Editing a minibinder against a bacterial HTH marR-type domain-containing protein

Target sequence: MTTRWLDEDEQRSWRAFMWGSRLLMEALDRQLQRDEGLPHAYYMILSALSEAPGRTLTMSELAQTVRGSASRLSHAVARLEEAGLVRRERHRSDKRTTMAMLTEEGVAKVVAAAPGHVEAVRNLLFDRLTPEQGEQLGLIFRTVLGGLDDLDAPARRWSGERVAAVGGDDLAGGEQGHEGTDDHDRPR

Starting binder sequence: GHSPAAKKIMAFLRASIRKVRRGEDGMNPKQTRGFIAFAERIKRLVSDPEVRRLTVELIRLLKAKLQ

Modelled complex:
């Protein structure tokens, strides 16, 4: 079996994607930590909850949305709960299910953080693209994720309704694919 | 009385209303539609009556701006 090597143009695009996406995520994380004292991963959790019905998701639903290791998610939710931004409670009808809910303080945090984060997304990405490039970016990921959906089956699909929301909350949701597994996996 | 969280959100809404009324918001029509969507989310998320009132007023001003 012979490897189907990437050609020079494909390699250039691949490297640009790998480095560009990593550098972009790092810059957005620095912006949120500087402006709000909040890691990007934590903001993603708050944002996902803010978009959910009743500002509540099961821990399983949240894991599917923000993507990352279960231990990293559990740690992040515990820290957000300690900060008063999220609350956990058991599901009324299924005691094995834990719910995560955005508190009033969590809502205020999202409202406070969203404008600056949207501005960062604009400055770092959309202001540097033509309108056509912005459209193609969305199309490219819809194409790639459609193939990934086939492999993973419990599909969440990108929808046009997320574009109607103000700011990077919806765009931040699309940037989750590069949260590493490098973080410490420690008990409390 | 209002909770500390509600007071923070009210401050944001009052500042936003002030900028829009003065024509100092600096937004084009597409950005204005995006801000309307964000304000609609605040309205859905918060039960405080004053927050809801301010959010409705902000949405009204933003929609008028789009005419």
């Amino acid at each position: 079996m012979t490897t189907r090597w990437l050609d020079e143009d494909e390699q250039r695009s691949w490297r640009a994607f790998m480095w560009g996406s990593r550098l972009l995520m790092e810059a957005l994380d620095r912006q949120l930590q500087r402006d709000e004292g909040l890691p990007h991963a934590y903001y993603m959790i708050l944002s996902a909850l803010s978009e959910a019905p009743g500002r509540t998701l099961t821990m399983s639903e949240l894991a599917q949305t923000v993507r990352g290791s279960a231990s990293r998610l559990s740690h992040a939710v515990a820290r957000l709960e300690e900060a008063g931004l999220v609350r956990r409670e058991r599901h009324r009808s299924d005691k094995r299910t834990t719910m995560a809910m955005l508190t009033e303080e969590g809502v205020a945090k999202v409202v406070a953080a969203a404008p600056g984060h949207v501005e960062a997304v604009r400055n770092l990405l959309f202001d540097r693209l033509t309108p056509e490039q912005g459209e193609q970016l969305g199309l490219i990921f819809r194409t790639v994720l459609g193939g990934l959906d086939d492999l993973d089956a419990p599909a969440r699909r990108w929808s046009g309704e997320r574009v109607a929301a103000v700011g990077g909350d919806d765009l931040a949701g699309g940037e989750q694919g590069h949260e590493g597994t490098d973080d410490h996996d420690r008990p409390r | 009385g209002h909770s500390p969280a509600a007071k923070k959100i009210m401050a944001f809404l009052r500042a936003s209303i002030r900028k829009v009324r003065r024509g100092e918001d600096g937004m084009n029509p597409k950005q204005t539609r995006g801000f309307i969507a964000f304000a609609e989310r605040i309205k859905r998320l918060v039960s405080d009556p004053e927050v809801r009132r301010l959010t409705v007023e902000l949405i009204r001003l933003l929609k008028a701006k789009l005419q």

All structures and binding effects described here were predicted by computer, not measured in the laboratory.

The first design changed the binder's K to F at position 8, I to F at position 9 and F to Y at position 38. Predicted affinity decreased sharply. In helix 1, K8 had grazed target A108 and I9 had packed against it, while F38 in helix 2 had rested on target V111 and A114. No reliable pose emerged, perhaps because the added bulk crowded this nonpolar surface.

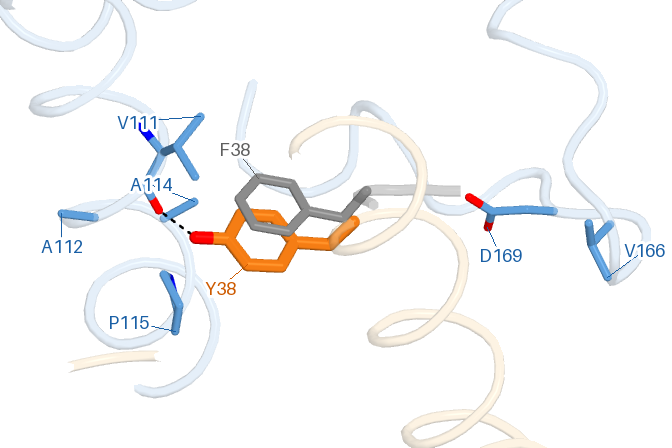
F to Y at binder position 38, with the old side chain gray, the new one orange and target residues, including V111 and A114, blue. In every panel, a dashed line is a polar contact in that particular model; only those that persist from model to model count as bonds in the text.

Next came R to L at position 33 and F to I at position 38, both in helix 2. Computed binding went far down, and the binder could not be placed with confidence. R33 had made no lasting target contact, so suspicion falls on position 38, where isoleucine may not span target V111 and A114 as the flat ring did.

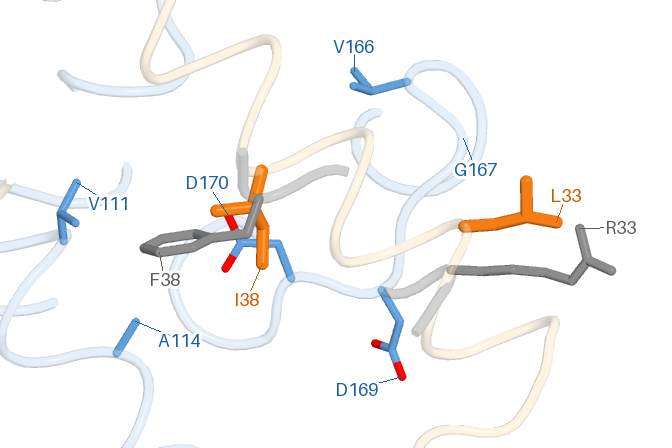
F to I at position 38 and R to L at position 33, with target V111, A114 and D169.

In helix 1, I to L at position 9 was paired with F to L at position 12. The modelled interaction got weaker. The binder shifted, and L9 kept the contact with target A108 while adding V111. L12, however, lay against target A112, giving up the ring's contacts with V111 and P115. The smaller side chain probably covered that patch less well.

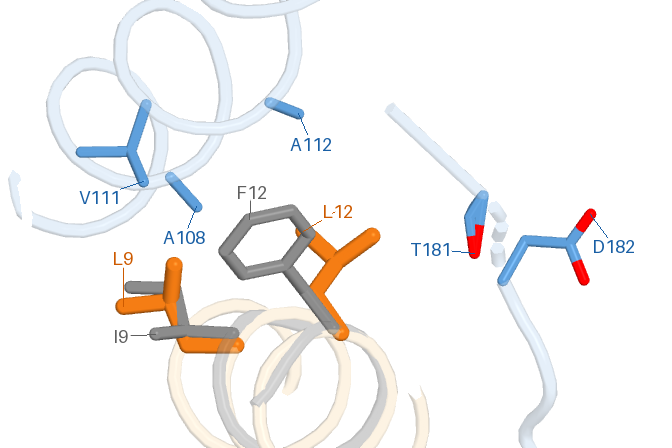
I to L at position 9 and F to L at position 12 near target A108, V111 and A112, with the old binder laid onto the new pose.

Another design combined R to K at position 33, R to D at position 44 and L to V at position 45. This was predicted to be very damaging, and it gave no dependable pose. L45, at the end of helix 2, had packed against target S50, R55 and V107, with a backbone hydrogen bond to R55. Valine may be too short there, and replacing R44, which had brushed target S50 and E51, put an acid near an acid.

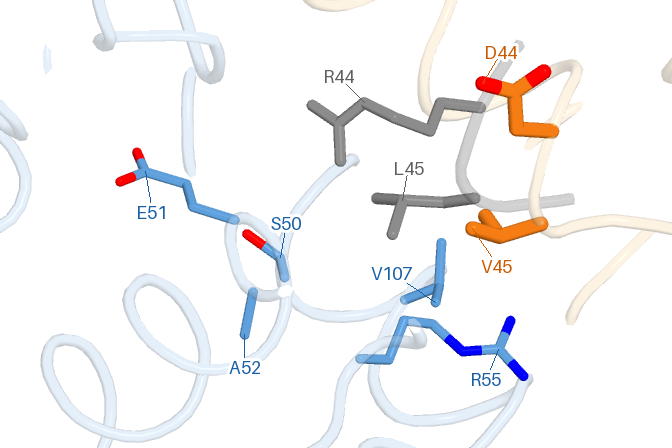
L to V at position 45 and R to D at position 44, with target S50, E51, R55 and V107.

With K to P at position 8, F to I at position 38 and R to F at position 41, predicted affinity decreased greatly. The pose became uncertain. Binder R41 had hydrogen-bonded to target S50 and formed a salt bridge with E51, neither of which a phenyl ring can do. Proline could also have disrupted helix 1, and the F38 ring was gone.

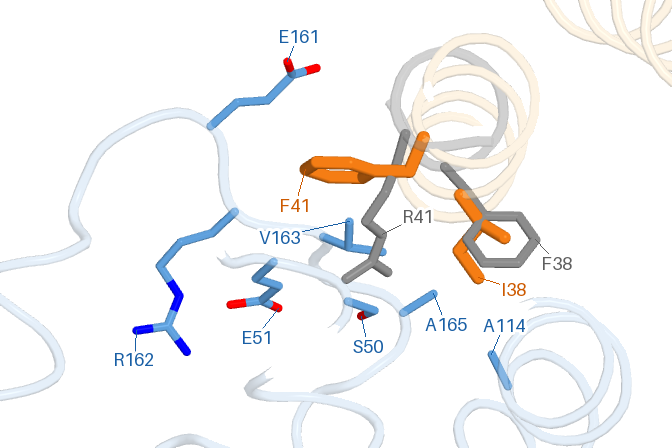
R to F at position 41 and F to I at position 38, with target S50, E51 and A114.

The starting binder then received K to R at position 8 and A to S at position 37. Computed binding went up, and this became the working design. Where K8 had only skimmed target A108, R8 formed a salt bridge with target E105 in a shifted pose. Position 37 had no stable contact before or after, so the charge pair is the likelier explanation, although it was not tested alone.

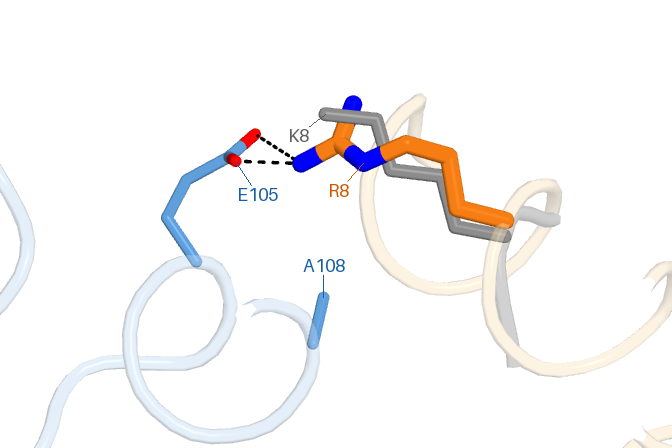
K to R at position 8, with target E105 and A108.

The following design made P to G at position 4, A to R at position 6 and V to F at position 46. The modelled interaction got much weaker, with no trustworthy pose. The old residues had only lightly touched target E105, E104 and V107, respectively. Glycine may have loosened the start of helix 1, or the larger side chains may have lacked room.

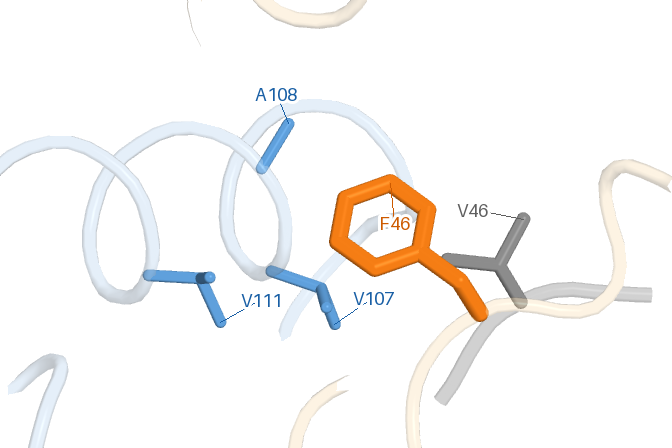
V to F at position 46, with target V107, A108 and V111.

H to P at position 2, S to T at position 3 and L to N at position 45 were predicted to be advantageous together, and were carried forward. Position 2 still had no lasting contact, and T3 kept serine's hydrogen bond to target E104. N45 retained the backbone bond to target R55 and the packing on R55 and V107, but now hydrogen-bonded to the backbone of S50. As the pose moved, binder V46 settled against V107. An amide seems to suit this partly polar site.

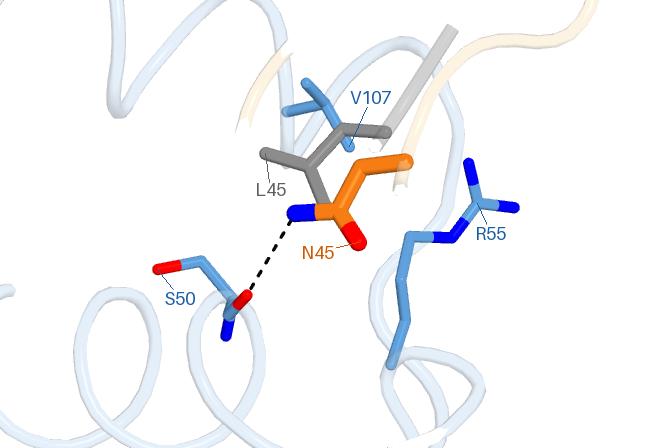
L to N at position 45, with target S50, R55 and V107.

On that new working design came T to V at position 3, A to K at position 5 and R to Q at position 44. Predicted affinity decreased steeply, and no convincing pose remained. Valine lacks the hydroxyl that could bond to target E104. Binder A5 had sat against E104 and E105, where lysine may be too large despite its complementary charge. R44 had held no consistent contact.

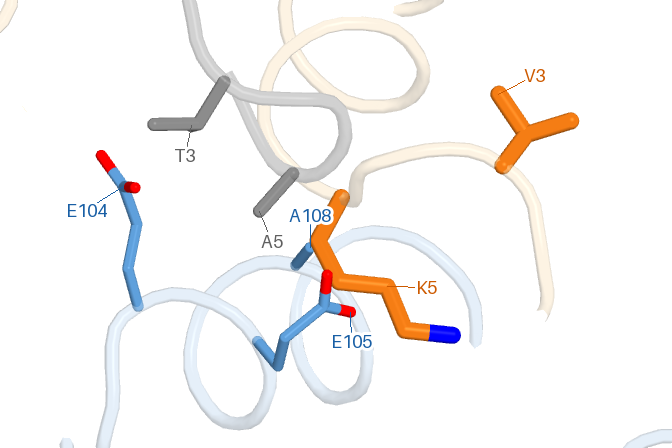
A to K at position 5 and T to V at position 3, laid onto the earlier design's pose near target E104 and E105.

Combining I to W at position 9 with F to L at position 12 sent computed binding far down. The binder's placement was unreliable. Tryptophan may have been too bulky where I9 met target A108, while leucine again removed the ring that had covered target V111 and P115.

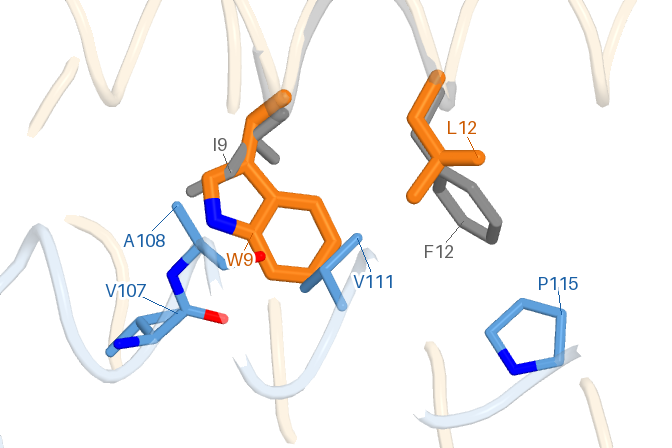
I to W at position 9 and F to L at position 12, laid onto the earlier design's pose near target A108, V111 and P115.

Helix 2 then took Q to S at position 31, F to Y at position 38 and R to M at position 44. The set was predicted to be highly damaging. Position 31 still grazed target R122, and position 44 stayed unengaged. Y38 hydrogen-bonded to the backbone of target V110 and V111 and kept A114, but no longer packed on V111. The binder shifted, losing R41's hydrogen bond to target S50 and V46's packing on target V107. Satisfying the new hydroxyl may have cost better contacts elsewhere.

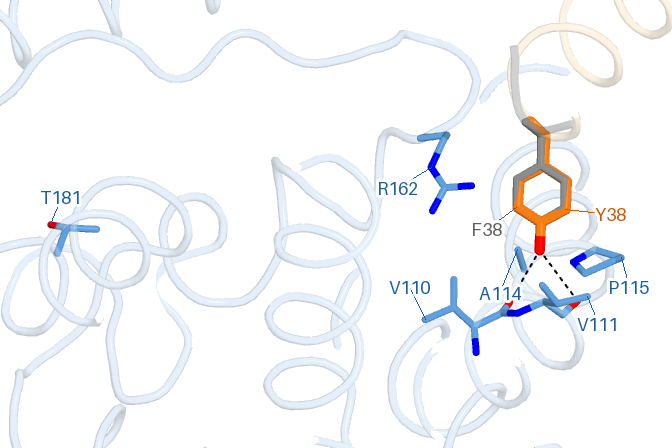
F to Y at position 38, with target V110, V111 and A114.

After F to I at position 12, S to E at position 37 and F to W at position 38, the modelled interaction got far weaker. In the altered pose, I12 kept target V111 but traded P115 for A112, W38 kept V111 but traded A114 for P115, and binder V46 left target V107. The previously free position 37 now packed against and hydrogen-bonded to target H178. That residue lies in a probably flexible tail, which may offer little compensation for rearranged central packing.

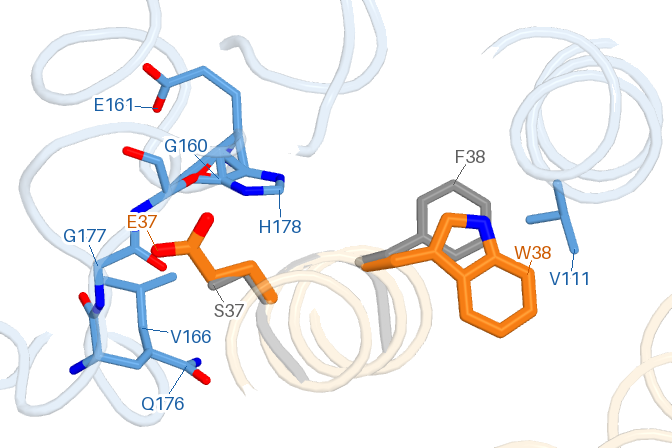
S to E at position 37 and F to W at position 38 near target V111 and H178, with the old binder laid onto the new pose.

A further design made Q to M at position 31, A to V at position 39 and E to K at position 40. Predicted affinity increased, making this the working design. The pose shifted, yet M31 only brushed target R122, as glutamine had, and positions 39 and 40 formed no lasting target contact. The contacts do not explain the gain.

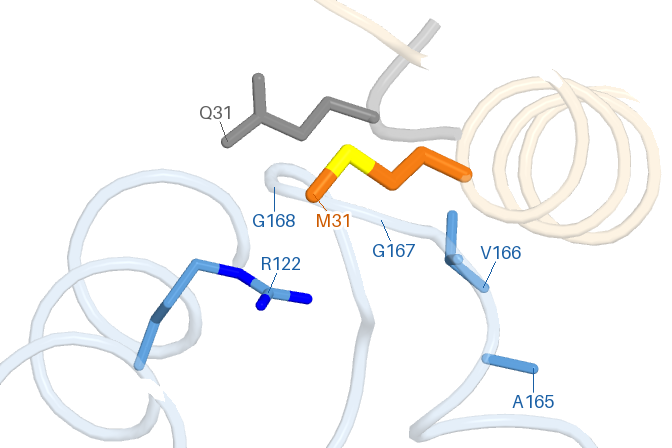
Q to M at position 31, with target R122, A165 and V166.

R to E at position 8, K to Y at position 30 and G to K at position 34 followed. Computed binding went down heavily, leaving no credible pose. Glutamate could not keep R8's salt bridge with target E105 and would be expected to repel it. Positions 30 and 34 had not engaged the target consistently, though their new bulk may have mattered too.

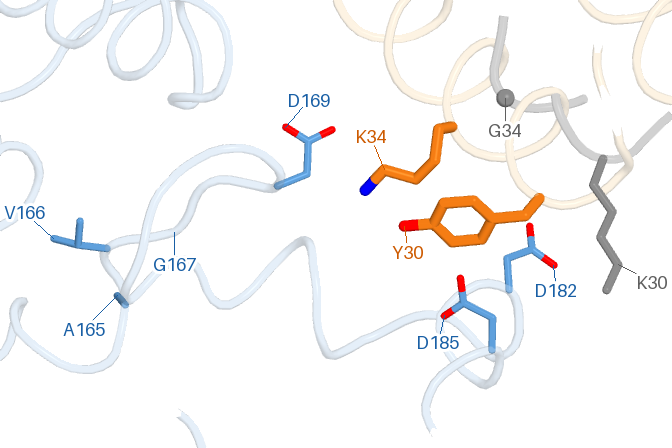
G to K at position 34 and K to Y at position 30, with target V166, D169 and D182.

R to E at position 8 was also tried with A to R at position 5 and V to I at position 46. The modelled interaction got much weaker, and the pose was again unresolved. Besides reversing the charge facing target E105, this enlarged A5, which had packed on target E104 and E105, and V46, which had packed on target V107. Moving the arginine to position 5 did not rescue the design.

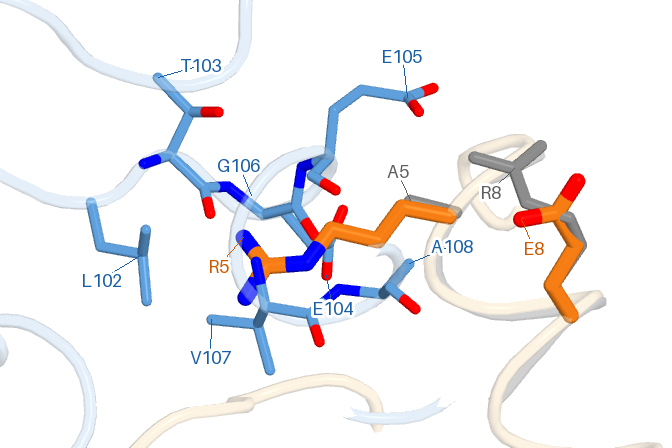
A to R at position 5 and R to E at position 8, laid onto the earlier design's pose near target E104 and E105.

M to L at position 31 together with F to S at position 38 was predicted to be severely damaging. No clear pose was found. M31 had been marginal at target R122, so the likelier cause is small, polar serine leaving target V111 and A114 uncovered.

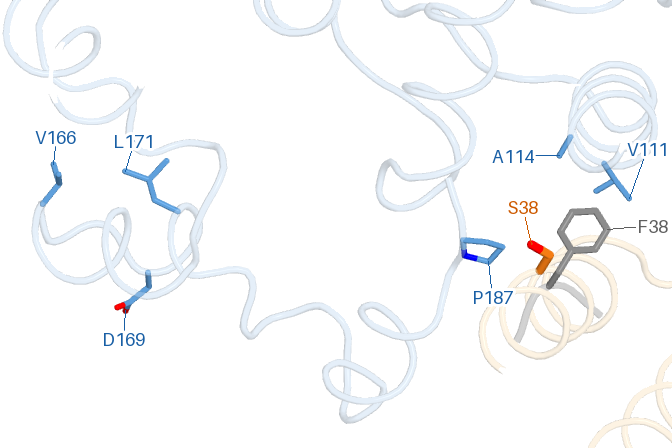
F to S at position 38, with target V111 and A114.

With T to D at position 3 and N to Q at position 45, predicted affinity decreased markedly and the pose was uncertain. Aspartate put a negative charge where T3 had hydrogen-bonded to target E104. Glutamine kept the amide, but its extra carbon may have spoiled the fit N45 had against target S50, R55 and V107.

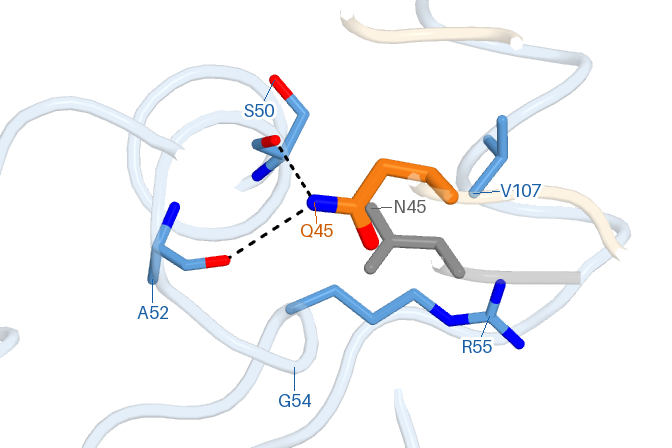
N to Q at position 45, with target S50, R55 and V107.

The best design overall carried P2, T3, R8, M31, S37, V39, K40 and N45 as its changes. Its predicted affinity was far above that of the start, and its interface was modelled with confidence.

Final binder sequence: GPTPAAKRIMAFLRASIRKVRRGEDGMNPKMTRGFISFVKRIKRNVSDPEVRRLTVELIRLLKAKLQ

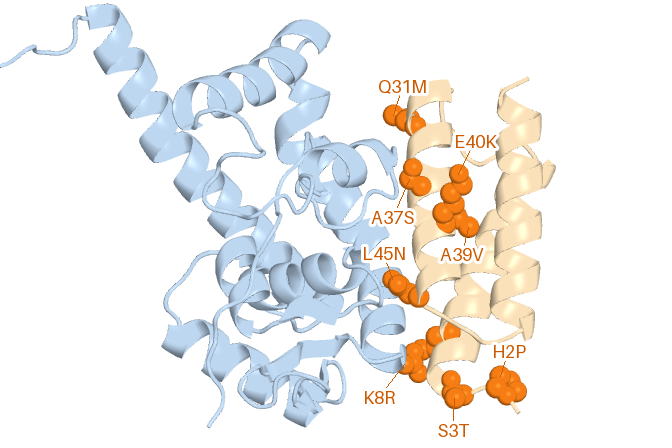
The whole final complex, with the target pale blue, the binder pale orange and side chains that differ from the start as orange spheres.

Since the edits always came in groups, the preferences at single positions are inferences. The predictions favor a nonpolar center, with binder F12, F38 and I42 on target V111, F38 also on A114, I9 on A108 and V46 on V107. Every design that replaced F12 or F38 lost predicted affinity, as did those with an aromatic residue at position 9 or a larger one at position 46.

Around that center, they favor serine or threonine at binder position 3 for target E104, a small alanine at position 5, arginine at position 8 for target E105 and arginine at position 41 for target S50 and E51. At position 45 leucine was workable, and asparagine added a bond to the target's backbone, whereas valine and glutamine appeared only in designs with much weaker computed binding. The predictions argue against acidic side chains facing target E51, E104 or E105, and against gaining hydrogen bonds at the expense of the central packing.